Client: The target is a common bean (Phaseolus vulgaris) protein with a bifunctional inhibitor/plant lipid transfer protein/seed storage helical domain: MVWPTRLSEGQMPASCDEYNPLFSPCVPYLVNPDFGIPSPRCCAGAAQVFGKANNPAAIQKLCTCLVVTMPSLSFKPQKLTQLSAACKIKLLFPIDKCIKA

The starting antibody Fv, numbered sequentially along each chain, is: VH: EVQLVESGGGLVQPGGSLRLSCAASGFTSSDLDMHWVRQAPGKGLEWVAYIISELSYTSYADSVKGRFTISADTSKNTAYLQMNSLRAEDTAVYYCARVTNPEVEPIDYWGQGTLVTVSS VL: DIQMTQSPSSLSASVGDRVTITCRASQSIGNSLAWYQQKPGKAPKLLIYSASSLQSGVPSRFSGSRSGTDFTLTISSLQPEDFATYYCQQHAGLPYTFGQGTKVEIK

Here is the predicted structure of the unmutated complex.
């Protein structure tokens, strides 16, 4: 299985609305390079978001939304890997393939 | 008025089980975001478990994983702590506690506690 | 896990004294530090959250401050009702962790 790569804006199809309320508690963690601890509500939301990414189509949808979100909030891909580790969330996909674009 | 009322504590032999209840009333939110924190006699405070009922999220201290289960019944505004395979070191006053400000997430309301004694 | 090291473990003071209790986090927790007061047989009571924010209903003689990973609770003029045990707690992430406590006793 080949993980999704970054898509151009003209090829970006889906609403990311289901992720917003789950990830919004993580924004202070994601955008702050000096803060290494996600809040409990951030971890709870992240667990649901990453848990939904359990098949190729769901992973592609999440990757598409992350590619759009990271530049607009100015956070680095490493914060997402750090987030899953800090929250003790098992990632079901290689997130580095998703967010390299 | 805002209240957290624990119940279900008591004396139990090692290996036994107890179920603690924490009834919440007077809070403006129906969400049950509840912690259990315990304090052994003459000792400090130890966090035990957390539930965010709306997200079906639970988290446990390493010392209780696999033995304790936190749950909630939002229709009764009640959180529970099921304690199995109890050990002498689980002897403590158990407090339920709540976070009412989700942006900062400090524990800001505590019940009066319920004593659990695990003794042969 | 984030360890919270609290000092001193106990202190003796007189009414009117300025009391300072310190707490150090084993890693950066930003401002996510709370202070609790606990009297014998009672539940803890939140005094300070976010390092320096005073909880509603708490007297202004209580204050908190931060320098890096070092946090301080100050009681500017100790009152008779302030003899209690004080705990710091990080509320940055789970597992929540507490300092070992500081017992403030009458001199």
């Amino acid at each position: 299985m080949v993980w999704p790569t970054r898509l151009s804006e003209g090829q970006m199809p889906a609403s990311c609305d289901e992720y917003n309320p789950l990830f919004s508690p993580c924004v202070p963690y994601l955008v702050n390079p000096d803060f290494g601890i996600p809040s409990p509500r951030c971890c709870a939301g992240a667990a649901q978001v990453f848990g939904k990414a359990n098949n190729p189509a769901a992973i592609q949808k999440l990757c598409t939304c992350l590619v759009v979100t990271m530049p607009s909030l100015s956070f680095k891909p490493q914060k997402l890997t750090q987030l899953s580790a800090a929250c003790k969330i098992k990632l079901l996909f290689p997130i580095d393939k998703c967010i390299k674009a | 008025e805002v209240q957290l009322v624990e119940s279900g504590g008591g004396l139990v032999q090692p290996g036994g089980s107890l179920r603690l209840s924490c009834a919440a009333s007077g809070f403006t939110s129906s969400d049950l975001d509840m912690h259990w924190v315990r304090q052994a006699p003459g000792k400090g405070l130890e966090w035990v478990a957390y539930i965010i009922s709306e997200l079906s999220y639970t988290s446990y201290a390493d010392s209780v994983k696999g033995r304790f289960t936190i749950s909630a019944d939002t229709s009764k505004n009640t959180a529970y702590l099921q304690m199995n395979s109890l050990r002498a070191e689980d002897t403590a006053v158990y407090y339920c506690a709540r976070v009412t400000n989700p942006e900062v997430e400090p524990i800001d309301y505590w019940g009066q506690g319920t004593l659990v004694t695990v003794s042969s | 896990d984030i360890q919270m090291t609290q000092s001193p473990s106990s202190l003796s003071a007189s009414v009117g004294d300025r009391v300072t209790i310190t707490c150090r986090a084993s890693q950066s927790i930003g401002n996510s530090l709370a202070w609790y007061q606990q009297k014998p047989g009672k539940a803890p009571k939140l005094l300070i959250y976010s390092a320096s924010s005073l909880q509603s209903g708490v007297p202004s003689r209580f204050s908190g401050s931060r320098s890096g990973t070092d946090f301080t609770l100050t009681i500017s003029s100790l009152q008779p009702e302030d003899f209690a045990t004080y705990y710091c707690q990080q509320h940055a992430g789970l597992p929540y962790t507490f300092g070992q406590g500081t017992k403030v006793e009458i001199k």

Where do they meet?

Consultant: At a target loop and the adjoining helix. VL Ile2, Ile29 and Ala92 lie against target Ile37. VH Tyr50 and Glu105 join VL Leu94 and Tyr96 around target Pro40. VH Asp33 and Glu54 form salt bridges with target Arg41, while VH Leu55 and Tyr57 cover target Ala44. However plausible, all structures and binding effects here are predictions, not measurements.

Client: How would you characterise the outcome of VH D33K?

Consultant: Predicted binding is severely impaired. VH Asp33 pairs with target Arg41, whereas the lysine variant has no reliable placement. Repulsion between the two positive side chains is a likely cause.

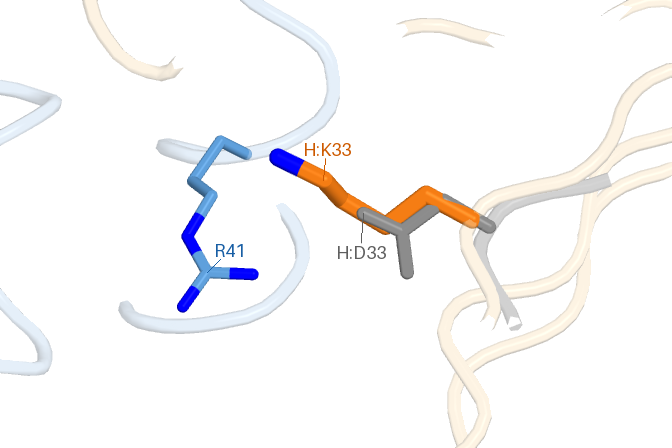
VH D33K is shown beside target Arg41, with the old side chain gray, the new one orange and the target blue. The close-ups each come from a single predicted structure, whose polar contacts are dashed; only those that persist from model to model count as bonds in the text.

Client: Does VH D33N+P102Y leave binding intact?

Consultant: Yes, and it improves predicted binding, so this variant becomes the parent, the design that subsequent substitutions build on. VH Asn33 replaces the salt bridge to target Arg41 with a hydrogen bond. VH Tyr102 rests against that arginine, which the proline only grazes. Aromatic rings generally suit arginine's flat, charged end, though this pairing cannot apportion the credit.

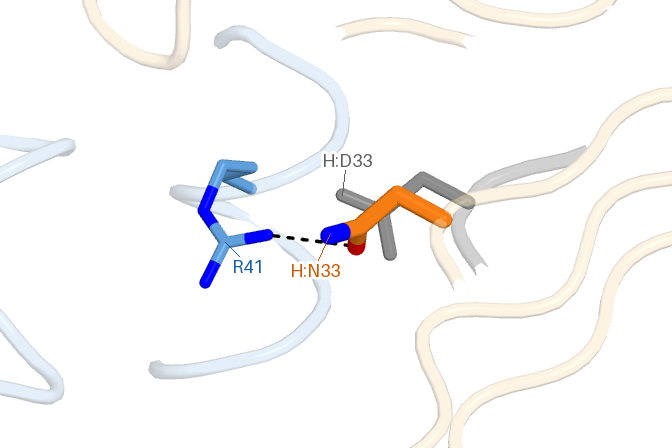
VH D33N is shown with target Arg41.

Client: Does the VL Q27M variant bind less well than the parent?

Consultant: No, it is predicted to bind better and becomes the parent. VL Gln27 hardly reaches target Ile37, but methionine settles against target Gly36. VL Ser28 and Gly30 also gain hydrogen bonds to target Asp34, suggesting that the whole loop seats more closely.

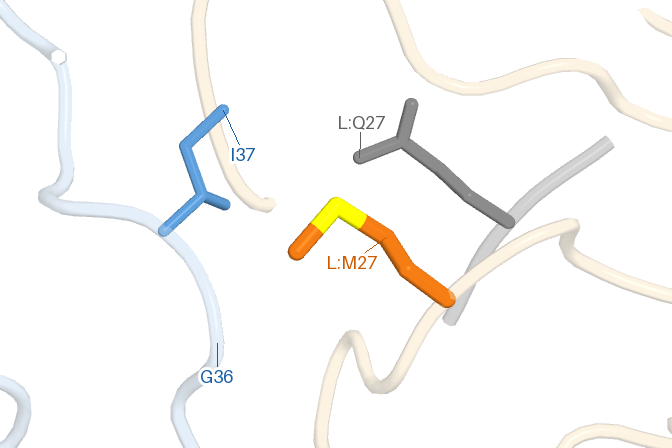
VL Q27M is shown with target Gly36 and Ile37.

Client: Is VH E54Y + VL G30R predicted to be the better binder?

Consultant: No, far worse. VH Tyr54 gives up the salt bridge to target Arg41, and VL Arg30 loses the backbone hydrogen bond to target Asp34. VL Ser28 also lets go of that aspartate, and VL Met27 leaves target Gly36. A new bridge from VH Asp31 to target Arg41 apparently cannot compensate. Either substitution could be responsible.

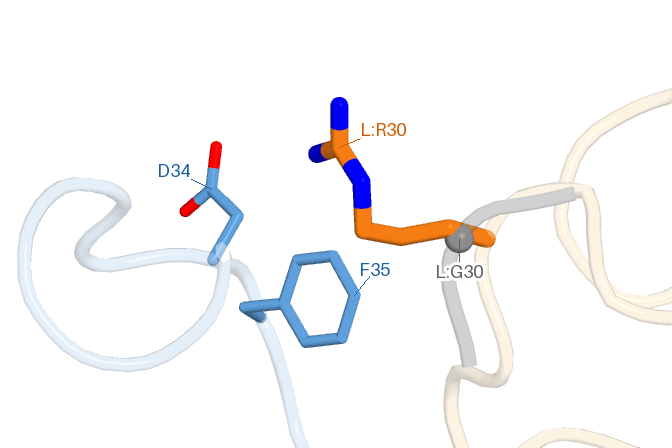
VL G30R is shown with target Asp34 and Phe35.

Client: Is complex formation favoured or disfavoured by VH Y102F+E105D?

Consultant: Disfavoured, in the predictions. In the parent, VH Glu105 lies against target Pro40 and Arg41, hydrogen bonding to target Ser39 and the arginine's backbone. The shorter aspartate merely brushes the arginine, and VH Phe102 no longer holds steadily against it. Lost reach, the missing tyrosine hydroxyl or both may matter.

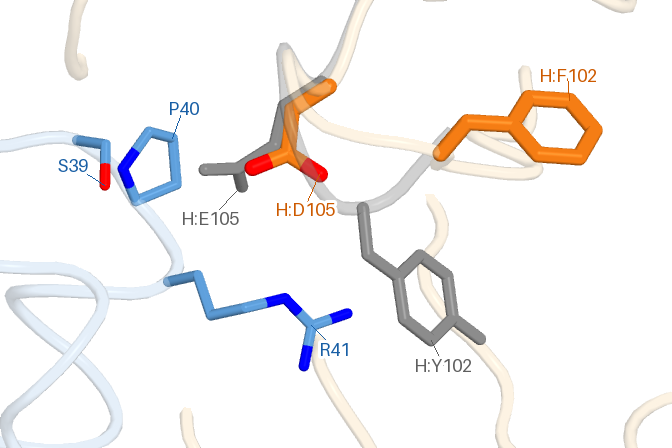
VH Y102F+E105D is shown with target Ser39, Pro40 and Arg41.

Client: What is the binding outcome of VH Y57P?

Consultant: Greatly impaired binding is expected. VH Tyr57 covers target Cys43 and Ala44, and with proline no dependable arrangement of the complex emerges. Proline removes the aromatic surface and may also distort the binder's backbone.

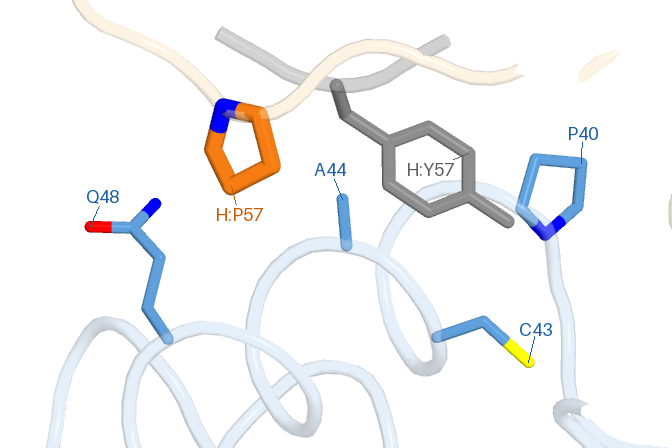
VH Y57P is shown with target Pro40, Cys43, Ala44 and Gln48.

Client: Does the reversion VH N33D leave binding intact?

Consultant: No, it impairs predicted binding. The hydrogen bond to target Arg41 becomes a salt bridge again, but VL Met27 loses target Gly36, and VL Ser28 and Gly30 each lose a hydrogen bond to target Asp34. Given the lysine result too, a neutral partner here may suit the overall fit better than either charge.

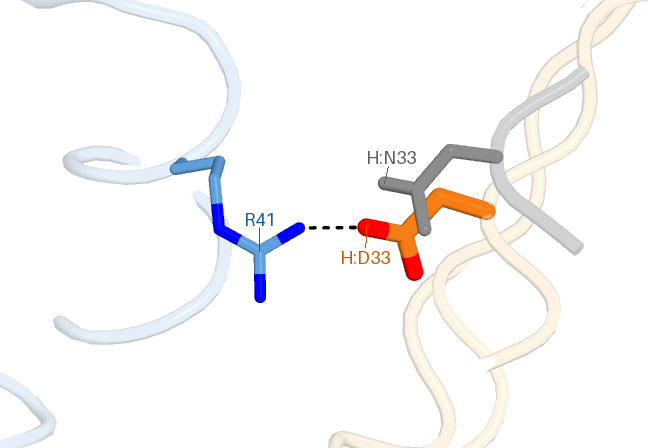
VH N33D is shown with target Arg41.

Client: Does VH E54F + VL A92I bind less well than the parent?

Consultant: Yes, far less well, as modelled. In the parent, VH Glu54 bridges to target Arg41 and VL Ala92 skims target Ile37 through Pro40. The variant cannot be placed with confidence, so lost charge pairing and crowding by isoleucine are only possible explanations.

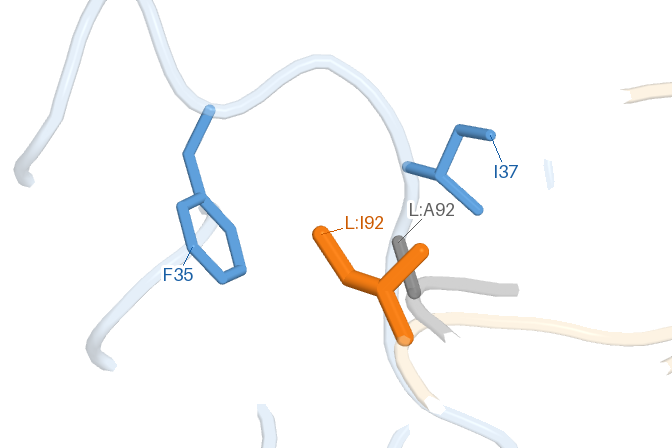
VL A92I is shown with target Phe35 and Ile37.

Client: Is the VH Y57S variant predicted to be the better binder?

Consultant: No, much worse. Serine scarcely reaches target Ala44, whereas the ring covers both it and target Cys43. VL Met27 also loses target Gly36, while VL Ser28 loses a hydrogen bond and VL Arg66 a salt bridge to target Asp34. Together with proline, this suggests the helix needs a broad side chain against it.

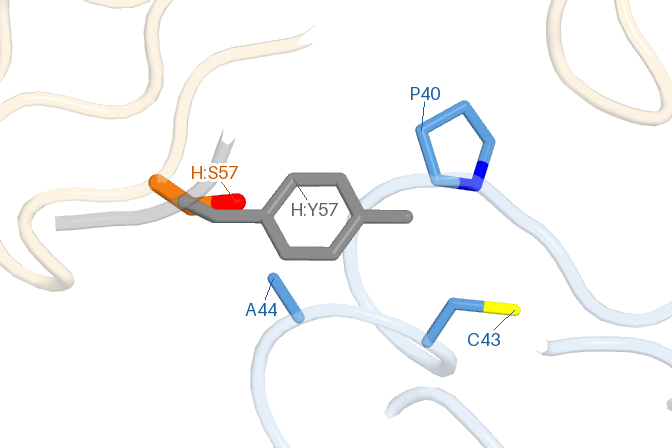
VH Y57S is shown with target Pro40, Cys43 and Ala44.

Client: Does VL Y96R favour or disfavour complex formation?

Consultant: Neither; computed binding is about the same, and the parent stays. Arginine lies against target Pro40 as tyrosine does, perhaps using its hydrocarbon stem. That proline gains contact with VH Ile52 and loses it with VH Glu105.

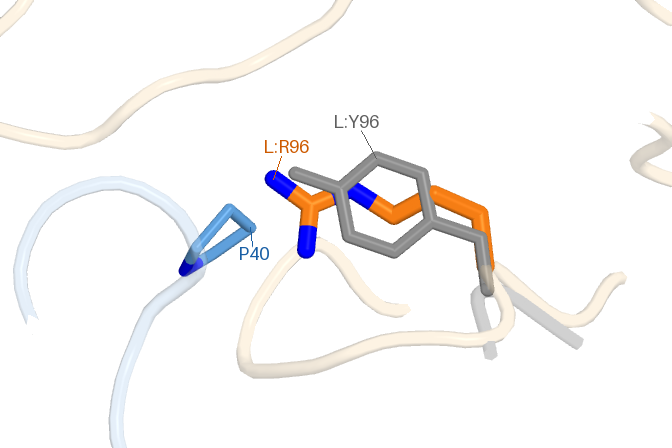
VL Y96R is shown with target Pro40.

Client: How would you characterise VH E54K + VL S28N?

Consultant: Predicted binding is badly impaired. VH Lys54 loses the bridge to target Arg41 and finds no stable partner. VL Asn28 lacks serine's hydrogen bonds to target Asp34 and Gly36. The binder shifts, and VL Ile2, Met27 and Gly30 lose their holds on the target loop. Each replacement of VH Glu54 fares poorly, suggesting its charge matters, but each comes with a second substitution.

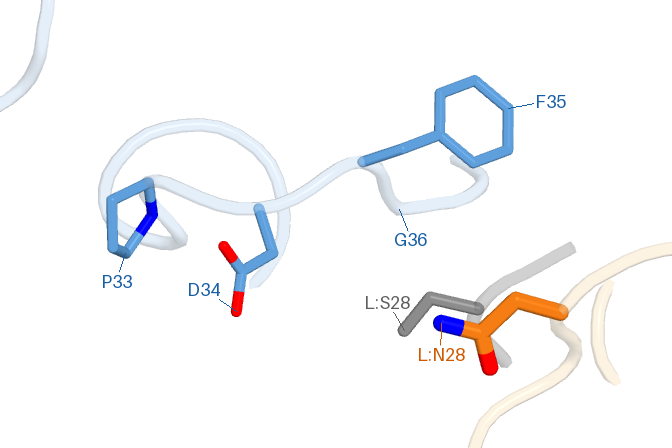
VL S28N is shown with target Pro33, Asp34, Phe35 and Gly36.

Client: Does VH L55S leave binding intact?

Consultant: No, modelled binding weakens. VH Leu55 covers target Ala44 and hydrogen bonds through its backbone to target Gln48. Serine only rests against the glutamine, probably leaving too little nonpolar surface on the helix.

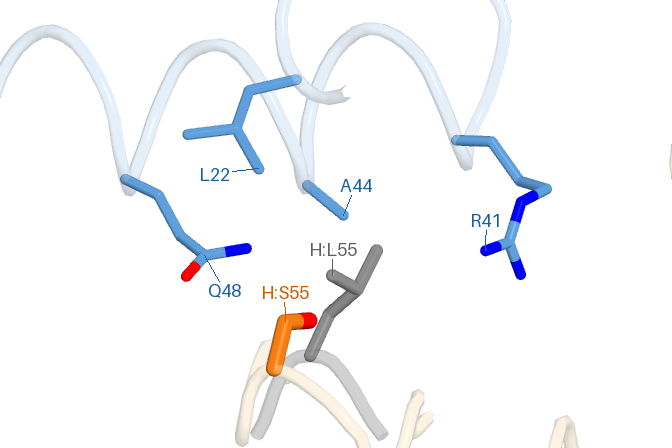
VH L55S is shown with target Leu22, Arg41, Ala44 and Gln48.

Client: Does VH I52L + VL G30S bind less well than the parent?

Consultant: No, it is predicted to bind better, and both substitutions are kept. VH Leu52 meets target Arg41 as isoleucine does. VL Ser30 retains the backbone hydrogen bond to target Asp34 and adds packing against target Asp34 and Phe35, while VL Ser28 also closes against the aspartate. This added surface may help, though neither substitution is seen alone.

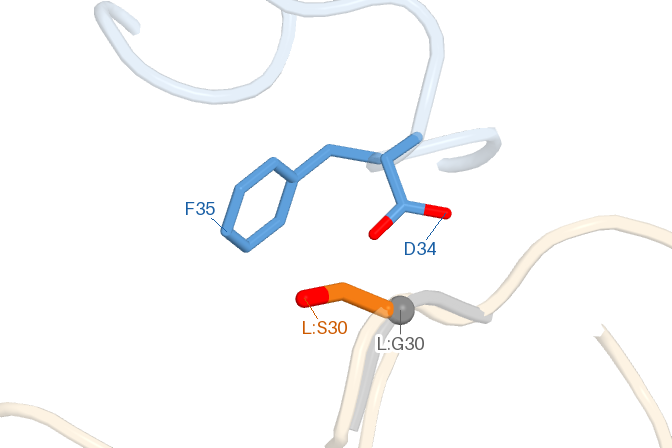
VL G30S is shown with target Asp34 and Phe35.

Client: Is the VL S28K variant predicted to be the better binder?

Consultant: No, it is predicted to be comparable, so serine stays. Both residues lie against target Asp34 and bond backbone to backbone with target Gly36. Lysine adds no salt bridge, which may explain why its charge brings no benefit.

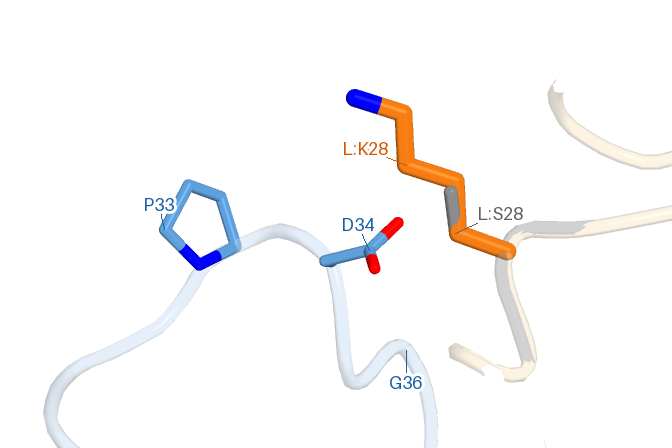
VL S28K is shown with target Pro33, Asp34 and Gly36.

Client: Is complex formation favoured or disfavoured by VH E105D + VL L94F?

Consultant: It is predicted to be disfavoured. VH Asp105 gains a salt bridge to target Arg41 but loses glutamate's hydrogen bonds and its contact with target Pro40. VL Phe94 meets that proline as leucine does, while VH Tyr50 loses it. Glutamate's reach again seems useful, although the bulkier ring could share the blame.

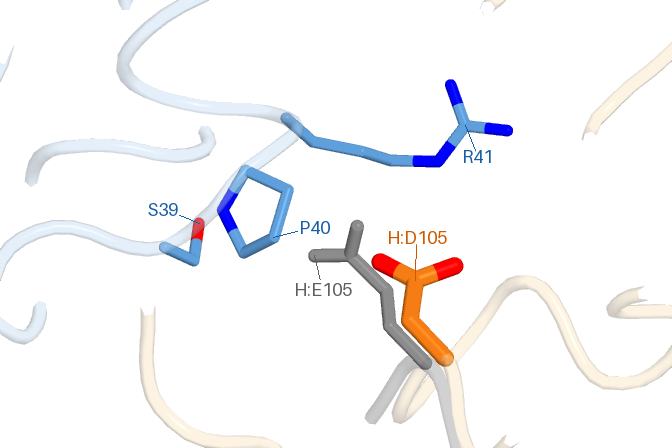
VH E105D is shown with target Ser39, Pro40 and Arg41.

Client: Which design is best overall?

Consultant: The one carrying VH D33N+I52L+P102Y and VL Q27M+G30S, predicted to bind far better than the start, with a confidently modelled interface: VH: EVQLVESGGGLVQPGGSLRLSCAASGFTSSDLNMHWVRQAPGKGLEWVAYILSELSYTSYADSVKGRFTISADTSKNTAYLQMNSLRAEDTAVYYCARVTNYEVEPIDYWGQGTLVTVSS VL: DIQMTQSPSSLSASVGDRVTITCRASMSISNSLAWYQQKPGKAPKLLIYSASSLQSGVPSRFSGSRSGTDFTLTISSLQPEDFATYYCQQHAGLPYTFGQGTKVEIK

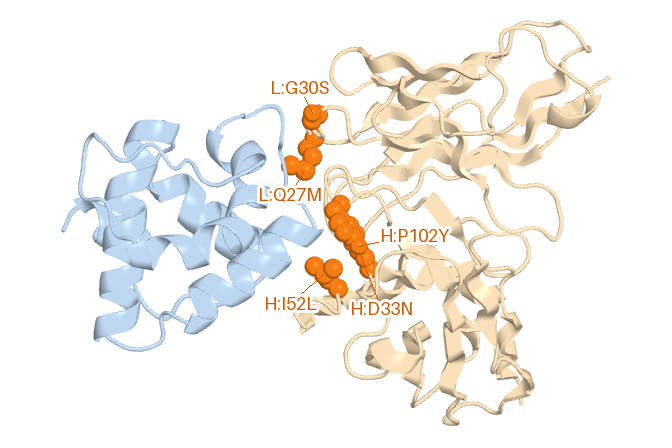
The final complex is shown with the target pale blue, the binder pale orange and the substituted side chains as orange spheres.

Client: What does this target want from a binder?

Consultant: The predictions favour surrounding target Arg41 with an acid at VH 54, tyrosine at VH 102, an aliphatic side chain at VH 52 and a glutamate at VH 105 long enough to reach target Ser39. Those preferences rest on paired substitutions. Single substitutions support neutral asparagine at VH 33, and leucine at VH 55 and tyrosine at VH 57 against the helix around target Ala44.

Along the target loop from Asp34 to Ile37, they favour methionine at VL 27 and backbone hydrogen bonds from VL 28 and 30, with serine at both in the best design and VL Ile2 and Arg66 in support. VH Tyr50 and VL Leu94 and Tyr96 enclose target Pro40. VL 96 tolerates arginine, and VL 28 lysine.

They disfavour lysine at VH 33 and shrinking VH 55 or 57, and probably also removing the acid at VH 54 or shortening VH 105. An extra salt bridge appears a poor trade when it costs packing and hydrogen bonds elsewhere.